# Editing a minibinder against a Bacteroidota alpha/beta hydrolase

The target is an alpha/beta hydrolase from Bacteroidota, or possibly one domain of it.

Target sequence: MSKIKTLYLHGLDSLPVSQKNEMMEKVGFEVFAPKIDYRIEKNIYQNLRQKIIERKIEFLIGSSLGGYISFWLGEDLGLPCLLYNPAMTYSNQLDAYIPEIALGKCPARFIVIGNRDEVVDPNENLNFFRQLNIDNCYQRIIVCEWLAHQIDFQSFEELIAWAATSYRVFKKSL

Starting binder sequence: MSLAHLDDVFEYALRRLGLDPAEYTARLASEEEDYFVFFVRKGSSDVAYIIRITREELERWLRRR

The predicted pose of the binder on its target:
């Protein structure tokens, strides 16, 4: 089965990690995971947008701030996404400028909400996605009872497998 | 896990999450060496809960029933 060309976006003050790349590759994602200094780099959104086009990226995966950016890139470019504890309530942090984007282009969205997340409130995050009310988006939310804001390797591996399976189910339904 | 205990396991998973068995169902997602993973959902909702229950924890609960 051909690999899905994927952009992975880490969170604020985090780094891409080869172990996570390997886990994503194992379940069929061909991963481009750039190191981003959200505090220093300028024009991050537009640069990522250009990279997506140039590399023919087909899927977005993002954690925390990277999840927030992945959500909007997915709406902008009509790409499916997997969002780990996305930081939807911290939209104004640093130079992560998001242009005004109309909702409705993202075909599929898979959200992991850590029930023990003390940085991004899990109930507020759940309510945000439940209130989007977008008929044309295949949206699936998993609330992970044991997960906090930081995602350990074992949990990442389990949840990426859930997401890959869910995406295959979505693709077969087309 | 034996089929005779499967309903008991699902009951425990729902109880641990504080969810009403009349409204929610549980499904065994995987069986690992030290724990079980369950998905819990209400009907066809797009929201599911996932929980880990250790073998020791489950065995204690089953002994008390």
């Amino acid at each position: 089965m051909s690999k899905i060309k994927t952009l992975y976006l880490h969170g604020l003050d985090s780094l891409p990690v080869s172990q996570k790349n390997e886990m994503m590759e194992k379940v069929g994602f061909e991963v481009f995971a750039p190191k981003i200094d959200y505090r220093i780099e300028k024009n991050i959104y537009q640069n990522l947008r250009q990279k997506i086009i140039e590399r023919k990226i087909e899927f977005l995966i993002g954690s925390s701030l990277g999840g927030y950016i992945s959500f909007w890139l997915g709406e902008d470019l009509g790409l499916p996404c997997l969002l780990y504890n996305p930081a939807m309530t911290y939209s104004n942090q640093l130079d992560a400028y998001i242009p005004e984007i109309a909702l409705g282009k993202c075909p599929a969205r898979f959200i992991v909400i850590g029930n023990r997340d003390e940085v991004v409130d899990p109930n507020e995050n759940l309510n945000f996605f439940r209130q989007l009310n977008i008929d044309n988006c295949y949206q699936r939310i998993i609330v992970c009872e044991w997960l906090a804001h930081q995602i350990d390797f074992q949990s990442f591996e389990e949840l990426i497998a859930w997401a890959a399976t869910s995406y295959r189910v979505f693709k077969k339904s087309l | 896990m034996s089929l005779a205990h499967l309903d008991d396991v699902f009951e425990y998973a729902l109880r641990r999450l504080g969810l009403d068995p009349a409204e929610y169902t549980a499904r065994l997602a995987s069986e690992e060496e030290d724990y079980f993973v369950f998905f819990v959902r209400k009907g066809s909702s797009d929201v599911a809960y996932i929980i880990r229950i250790t073998r020791e924890e489950l065995e204690r609960w089953l002994r008390r029933r």

Every structure and outcome here is a computed prediction, with no laboratory measurement behind it.

## Y35F and I51T

With Y35F and I51T, the binder is predicted to hold the target about as firmly as the starting design, which remains the reference. On binder strand 2, Y35 hydrogen-bonds to target Q154, whereas phenylalanine, lacking the hydroxyl, only grazes it. On strand 3, T51 keeps isoleucine's contact with target E145 and adds a hydrogen bond to it. The loss and gain may cancel, or both may matter little.

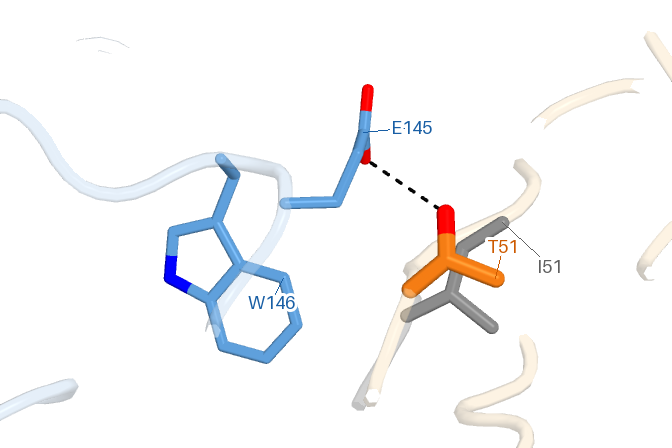
I51T beside target E145 and W146, with the old side chain gray, the new one orange and target residues blue. Dashes in these pictures mark polar contacts in a single prediction; the text goes by what most predictions agree on, which may be fewer bonds.

## D46K and A48Q

Provided D46K and A48Q are present, the binder's hold is expected to loosen sharply. In the reference, loop residue D46 forms a backbone hydrogen bond with target I141, and A48 on strand 3 pairs likewise with target I141 and V143. The candidate has no reliable placement. Lysine near target R130 and R140, or polar glutamine within the paired strand, could be responsible.

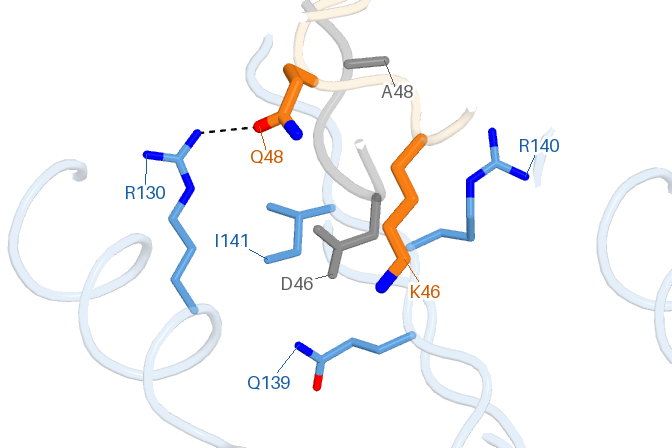
A48Q and D46K with target R130, Q139, R140 and I141.

## I51P and R52W

Two edits are made to strand 3: I51P and R52W. The predicted outcome is a steep decline in binding. Binder I51 rests against target E145, while R52 lies against target W146 and forms a salt bridge with target E158. No convincing complex emerges after the edits. Proline may distort the strand, and tryptophan cannot supply arginine's charge.

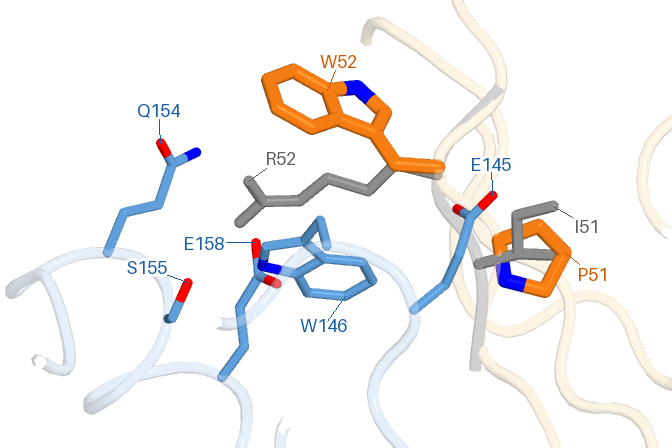
R52W and I51P overlaid on the reference pose, with target E145, W146, Q154, S155 and E158.

## Y35H and R52E

With Y35H and R52E, the modelled binder holds the target far less firmly, and its position is uncertain. Glutamate puts a negative charge where R52 pairs with target E158, plausibly turning attraction into repulsion. The shorter histidine may also miss the bond that Y35 makes to target Q154.

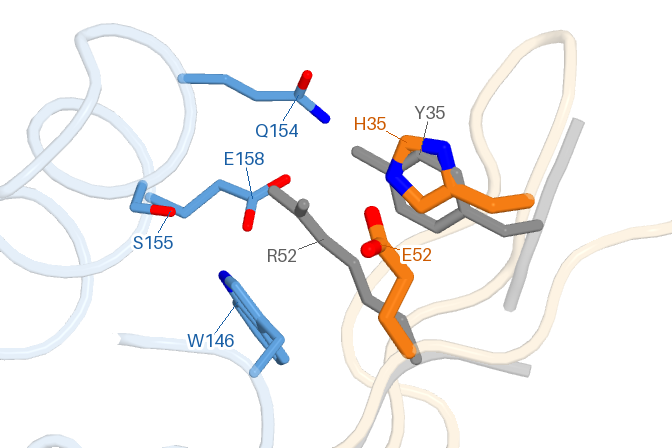
R52E and Y35H with target W146, Q154, S155 and E158.

## R16K and D46E

Provided R16K and D46E are present, the binder's hold is predicted to tighten, and this candidate becomes the reference. On helix 1, the salt bridge from R16 to target E145 dwindles to a glancing contact from lysine. E46 retains the backbone bond to target I141 and adds a hydrogen bond to target Q139. Glutamate's extra reach is a plausible source of the gain, although the edits are not tested separately.

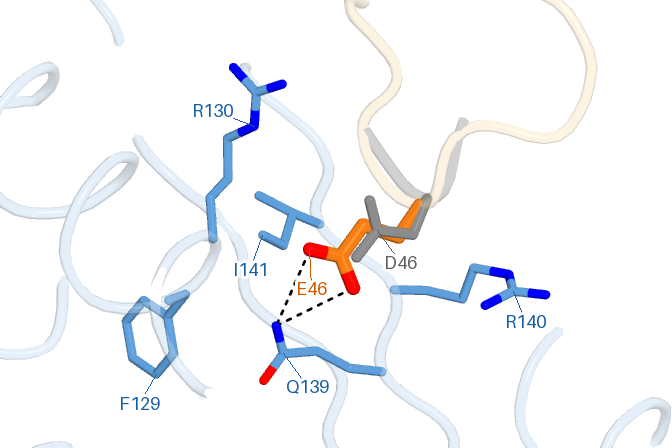
D46E with target F129, R130, Q139, R140 and I141.

## F39Q and R52N

The binder receives F39Q and R52N. The computed result is a large decline in binding. On strand 2, glutamine loses the light contact of F39 with target I142. N52 still meets target W146 but, being neutral, forms no salt bridge with target E158. Elsewhere, binder I50 loses its packing against target C144, while E46 gains packing against target I141, apparently too little compensation.

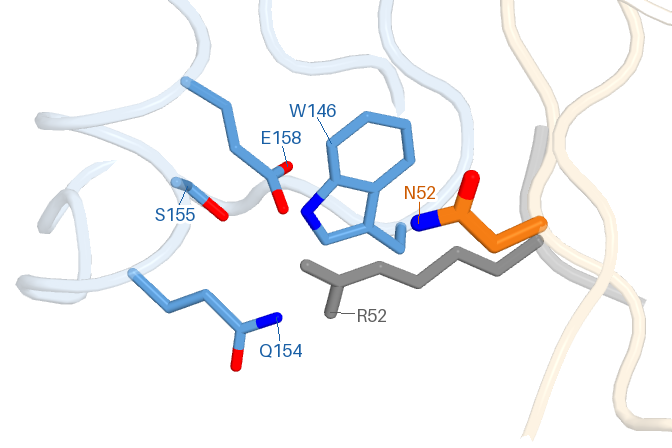
R52N with target W146, Q154, S155 and E158.

## E32R and F39H

With E32R and F39H, the binder is predicted to hold about as firmly, so the reference stands. Loop residue E32 has no steady partner, whereas arginine lies against target E158 and forms a salt bridge. H39 skims target I142, much as F39 does, and also target W162. Binder Y35 gains contacts with target Q154 and E158. The contacts do not explain why these additions bring no benefit.

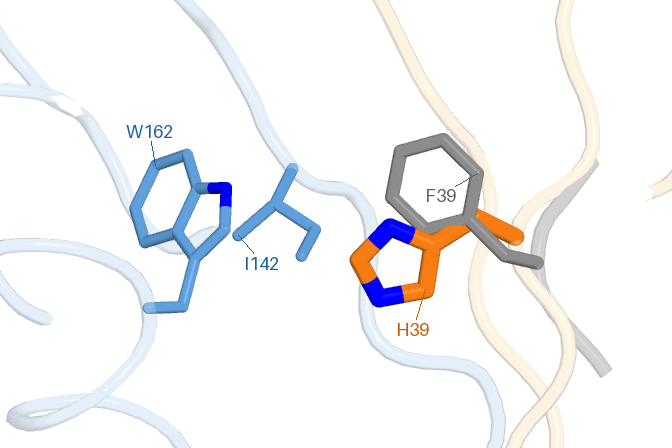
F39H with target I142 and W162.

## I51L and R52I

Provided I51L and R52I are present, the hold is expected to loosen greatly, leaving no dependable bound arrangement. Leucine is a modest change from the isoleucine beside target E145. At binder position 52, however, isoleucine lacks both the length and the charge with which arginine engages target W146 and E158, making it the likelier cause.

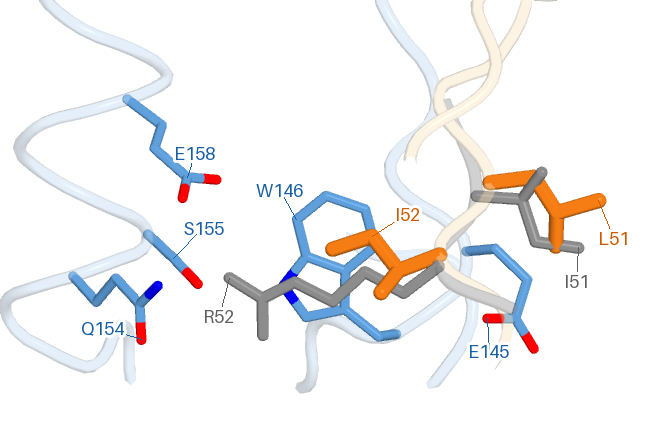
R52I and I51L overlaid on the reference pose, with target E145, W146, Q154, S155 and E158.

## L17E and E46K

The next edits are L17E and E46K. Predicted binding falls steeply, and the binder adopts a different pose. On helix 1, L17 rests against target E145, but glutamate finds no lasting contact, perhaps because like charges repel. K46 loses the bonds to target Q139 and I141 and merely brushes target K26.

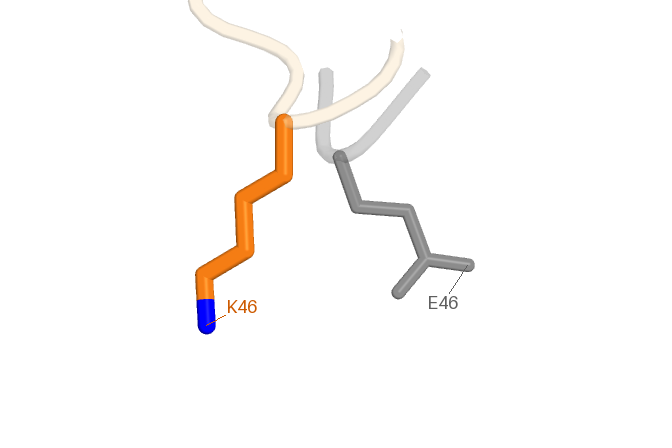
E46K, with the reference binder overlaid on the candidate's pose and no target residue drawn.

## S30V, E32R and A48I

With S30V, E32R and A48I, the modelled binder holds far less firmly and cannot be placed reliably. Neither S30, on strand 1, nor E32 touches the target consistently in the reference, while A48 pairs with the backbone of target I141 and V143. Isoleucine might crowd that pairing in this setting, but the contacts leave the cause open.

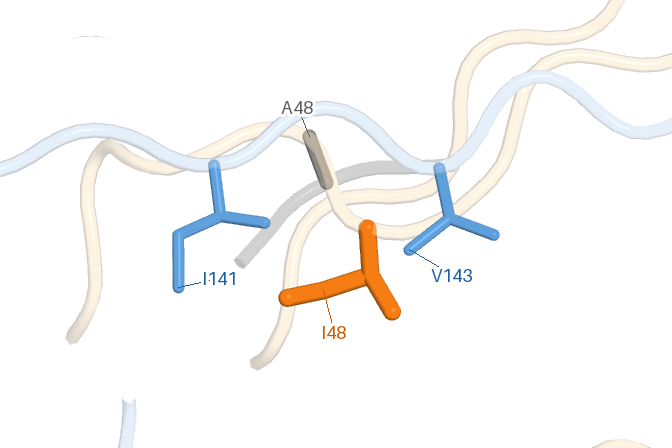
A48I overlaid on the reference pose, with target I141 and V143.

## E46I, A48I and I51Q

Provided E46I, A48I and I51Q are present, the predicted hold loosens greatly, with no trustworthy pose. The I46 side chain cannot hydrogen-bond to target Q139, I48 adds bulk to the paired strand, and Q51 replaces a nonpolar neighbour of target E145. Any of these could contribute.

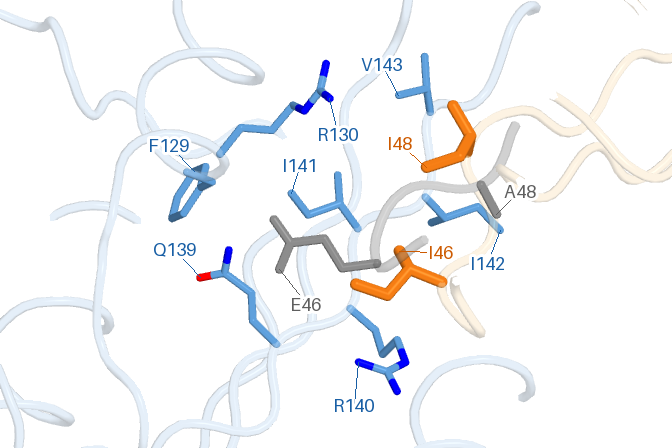
E46I and A48I overlaid on the reference pose, with target F129, R130 and Q139 through V143.

## L17K, E46G and A48L

Three edits are made: L17K, E46G and A48L. The outcome is a large predicted decline, with the binding geometry unresolved. Lysine replaces the leucine that meets target E145, glycine removes the side chain reaching target Q139, and leucine enlarges position 48. A more flexible loop next to a bulkier strand may unsettle the backbone pairing.

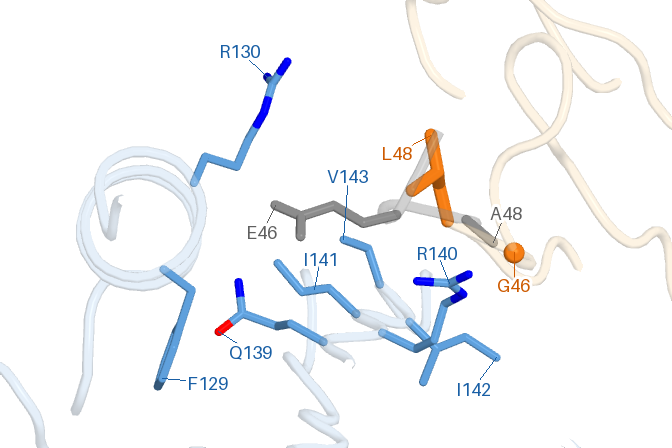
E46G and A48L overlaid on the reference pose, with target F129, R130 and Q139 through V143.

## A48I, I50A and I51A

With A48I, I50A and I51A, the binder is predicted to hold the target more firmly, and all three edits enter the reference. I48 keeps its backbone bonds and adds nonpolar packing against target I142 and W162. A50, like I50, contacts target I142, C144 and W146 and pairs with the backbone of target V143 and E145. A51 only grazes target E145 and W146.

Elsewhere, binder K16 gains a salt bridge with target E145, and F36 settles against target W146. Binder Y35 loses its bond to target Q154, and R52 exchanges target E158 for target D152 and Q154. Every earlier candidate with a larger residue at 48 retains I50 and fares badly, which suggests that trimming the neighbours makes room for I48.

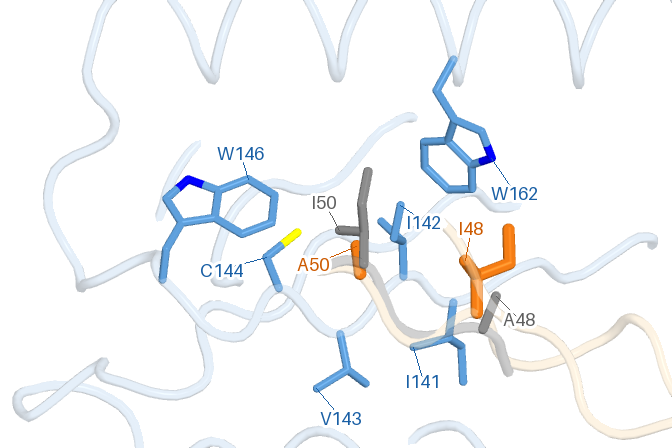
I50A and A48I with target I141, I142, V143, C144, W146 and W162.

## F36N and E46Q

Provided F36N and E46Q are present, the hold is expected to loosen sharply. On strand 2, F36 lies against target W146, Q154 and E158, whereas asparagine scarcely reaches the last of these. Q46 preserves the backbone bond to target I141, but binder S45 loses its backbone bond to target R140. Binder R52 regains target E158 and releases target Q154. Lost aromatic packing is a plausible main cost.

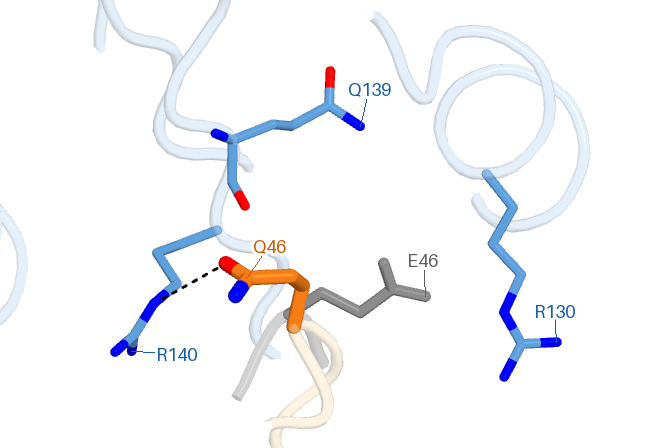
E46Q with target R130, Q139 and R140.

## V47L and R52F

Strand 3 receives V47L and R52F. Computed binding declines steeply, and no clear pose remains. V47 nestles among target L126, R130 and I141, where the longer leucine may fit poorly. Phenylalanine could in principle cover target W146, but cannot reproduce arginine's salt bridge to target D152 or its hydrogen bond to target Q154.

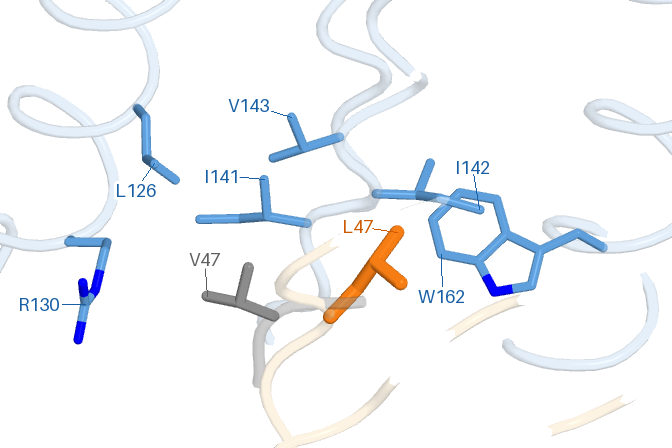
V47L overlaid on the reference pose, with target L126, R130, I141, I142, V143 and W162.

## F36Y and A50L

With F36Y and A50L, the binder is predicted to hold far less firmly, and its placement is doubtful. Both F36 and A50 contact target W146, and both edits add bulk. Leucine may overfill the space near binder I48, although a cost from burying tyrosine's hydroxyl is also possible.

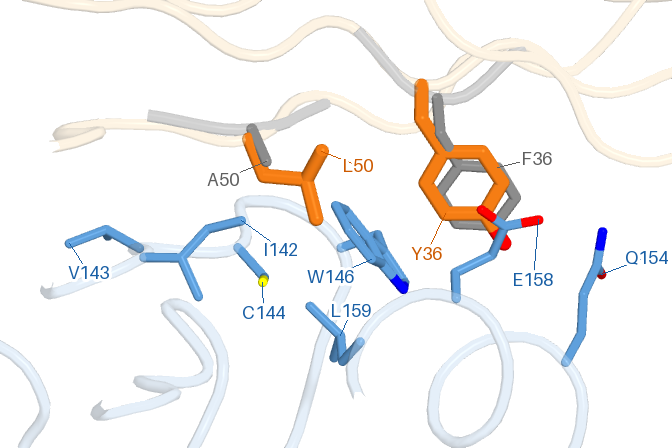
F36Y and A50L overlaid on the reference pose, with target I142, V143, C144, W146, Q154, E158 and L159.

## D7E and E32R

Provided D7E and E32R are present, the predicted hold tightens, and the candidate becomes the reference. Position 7, on helix 1, has no steady target contact with either side chain. E32 also lacks one, but R32 forms a salt bridge with target E157, and binder D34 gains a hydrogen bond to target Q154. Charge complementarity probably helps, though E32R is never tested alone and its earlier combinations bring no gain.

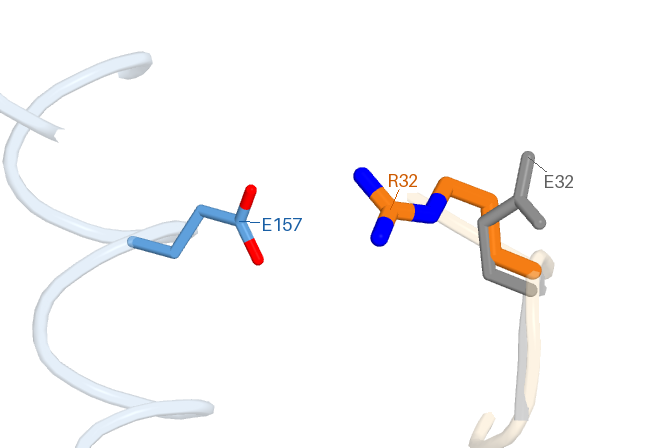
E32R with target E157.

## The resulting design

This last reference is the best design overall, with predicted binding far better than the start. It carries D7E, R16K, E32R, D46E, A48I, I50A and I51A.

Final binder sequence: MSLAHLEDVFEYALRKLGLDPAEYTARLASEREDYFVFFVRKGSSEVIYAARITREELERWLRRR

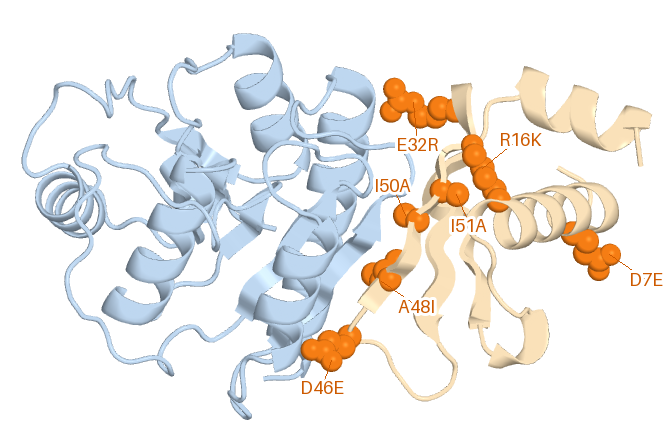
The final complex, with the target pale blue, the binder pale orange and side chains that differ from the start as orange spheres.

## What the target asks of a binder

The predictions favor backbone pairing from binder positions 46, 48 and 50 to target I141, V143 and E145, flanked by nonpolar side chains of balanced size. Binder V47 meets target L126, Y49 meets target V143, and F38 and I48 cover target I142 and W162. Isoleucine at 48 is favored only alongside alanines at 50 and 51. Against target W146, the preferred binder residues are F36 and R52, and every candidate replacing that arginine fares far worse.

Around this core, the predictions favor binder K16 and L17 beside target E145, R32 near target E157, and glutamate at 46. Binder S30, D34 and S45 supply hydrogen bonds to target E158, Q154 and R140, respectively. As far as combined edits can show, the changes to avoid are lysine at 46, a charge at 17, proline in strand 3, a small polar residue at 36, and bulky residues at both 48 and 50.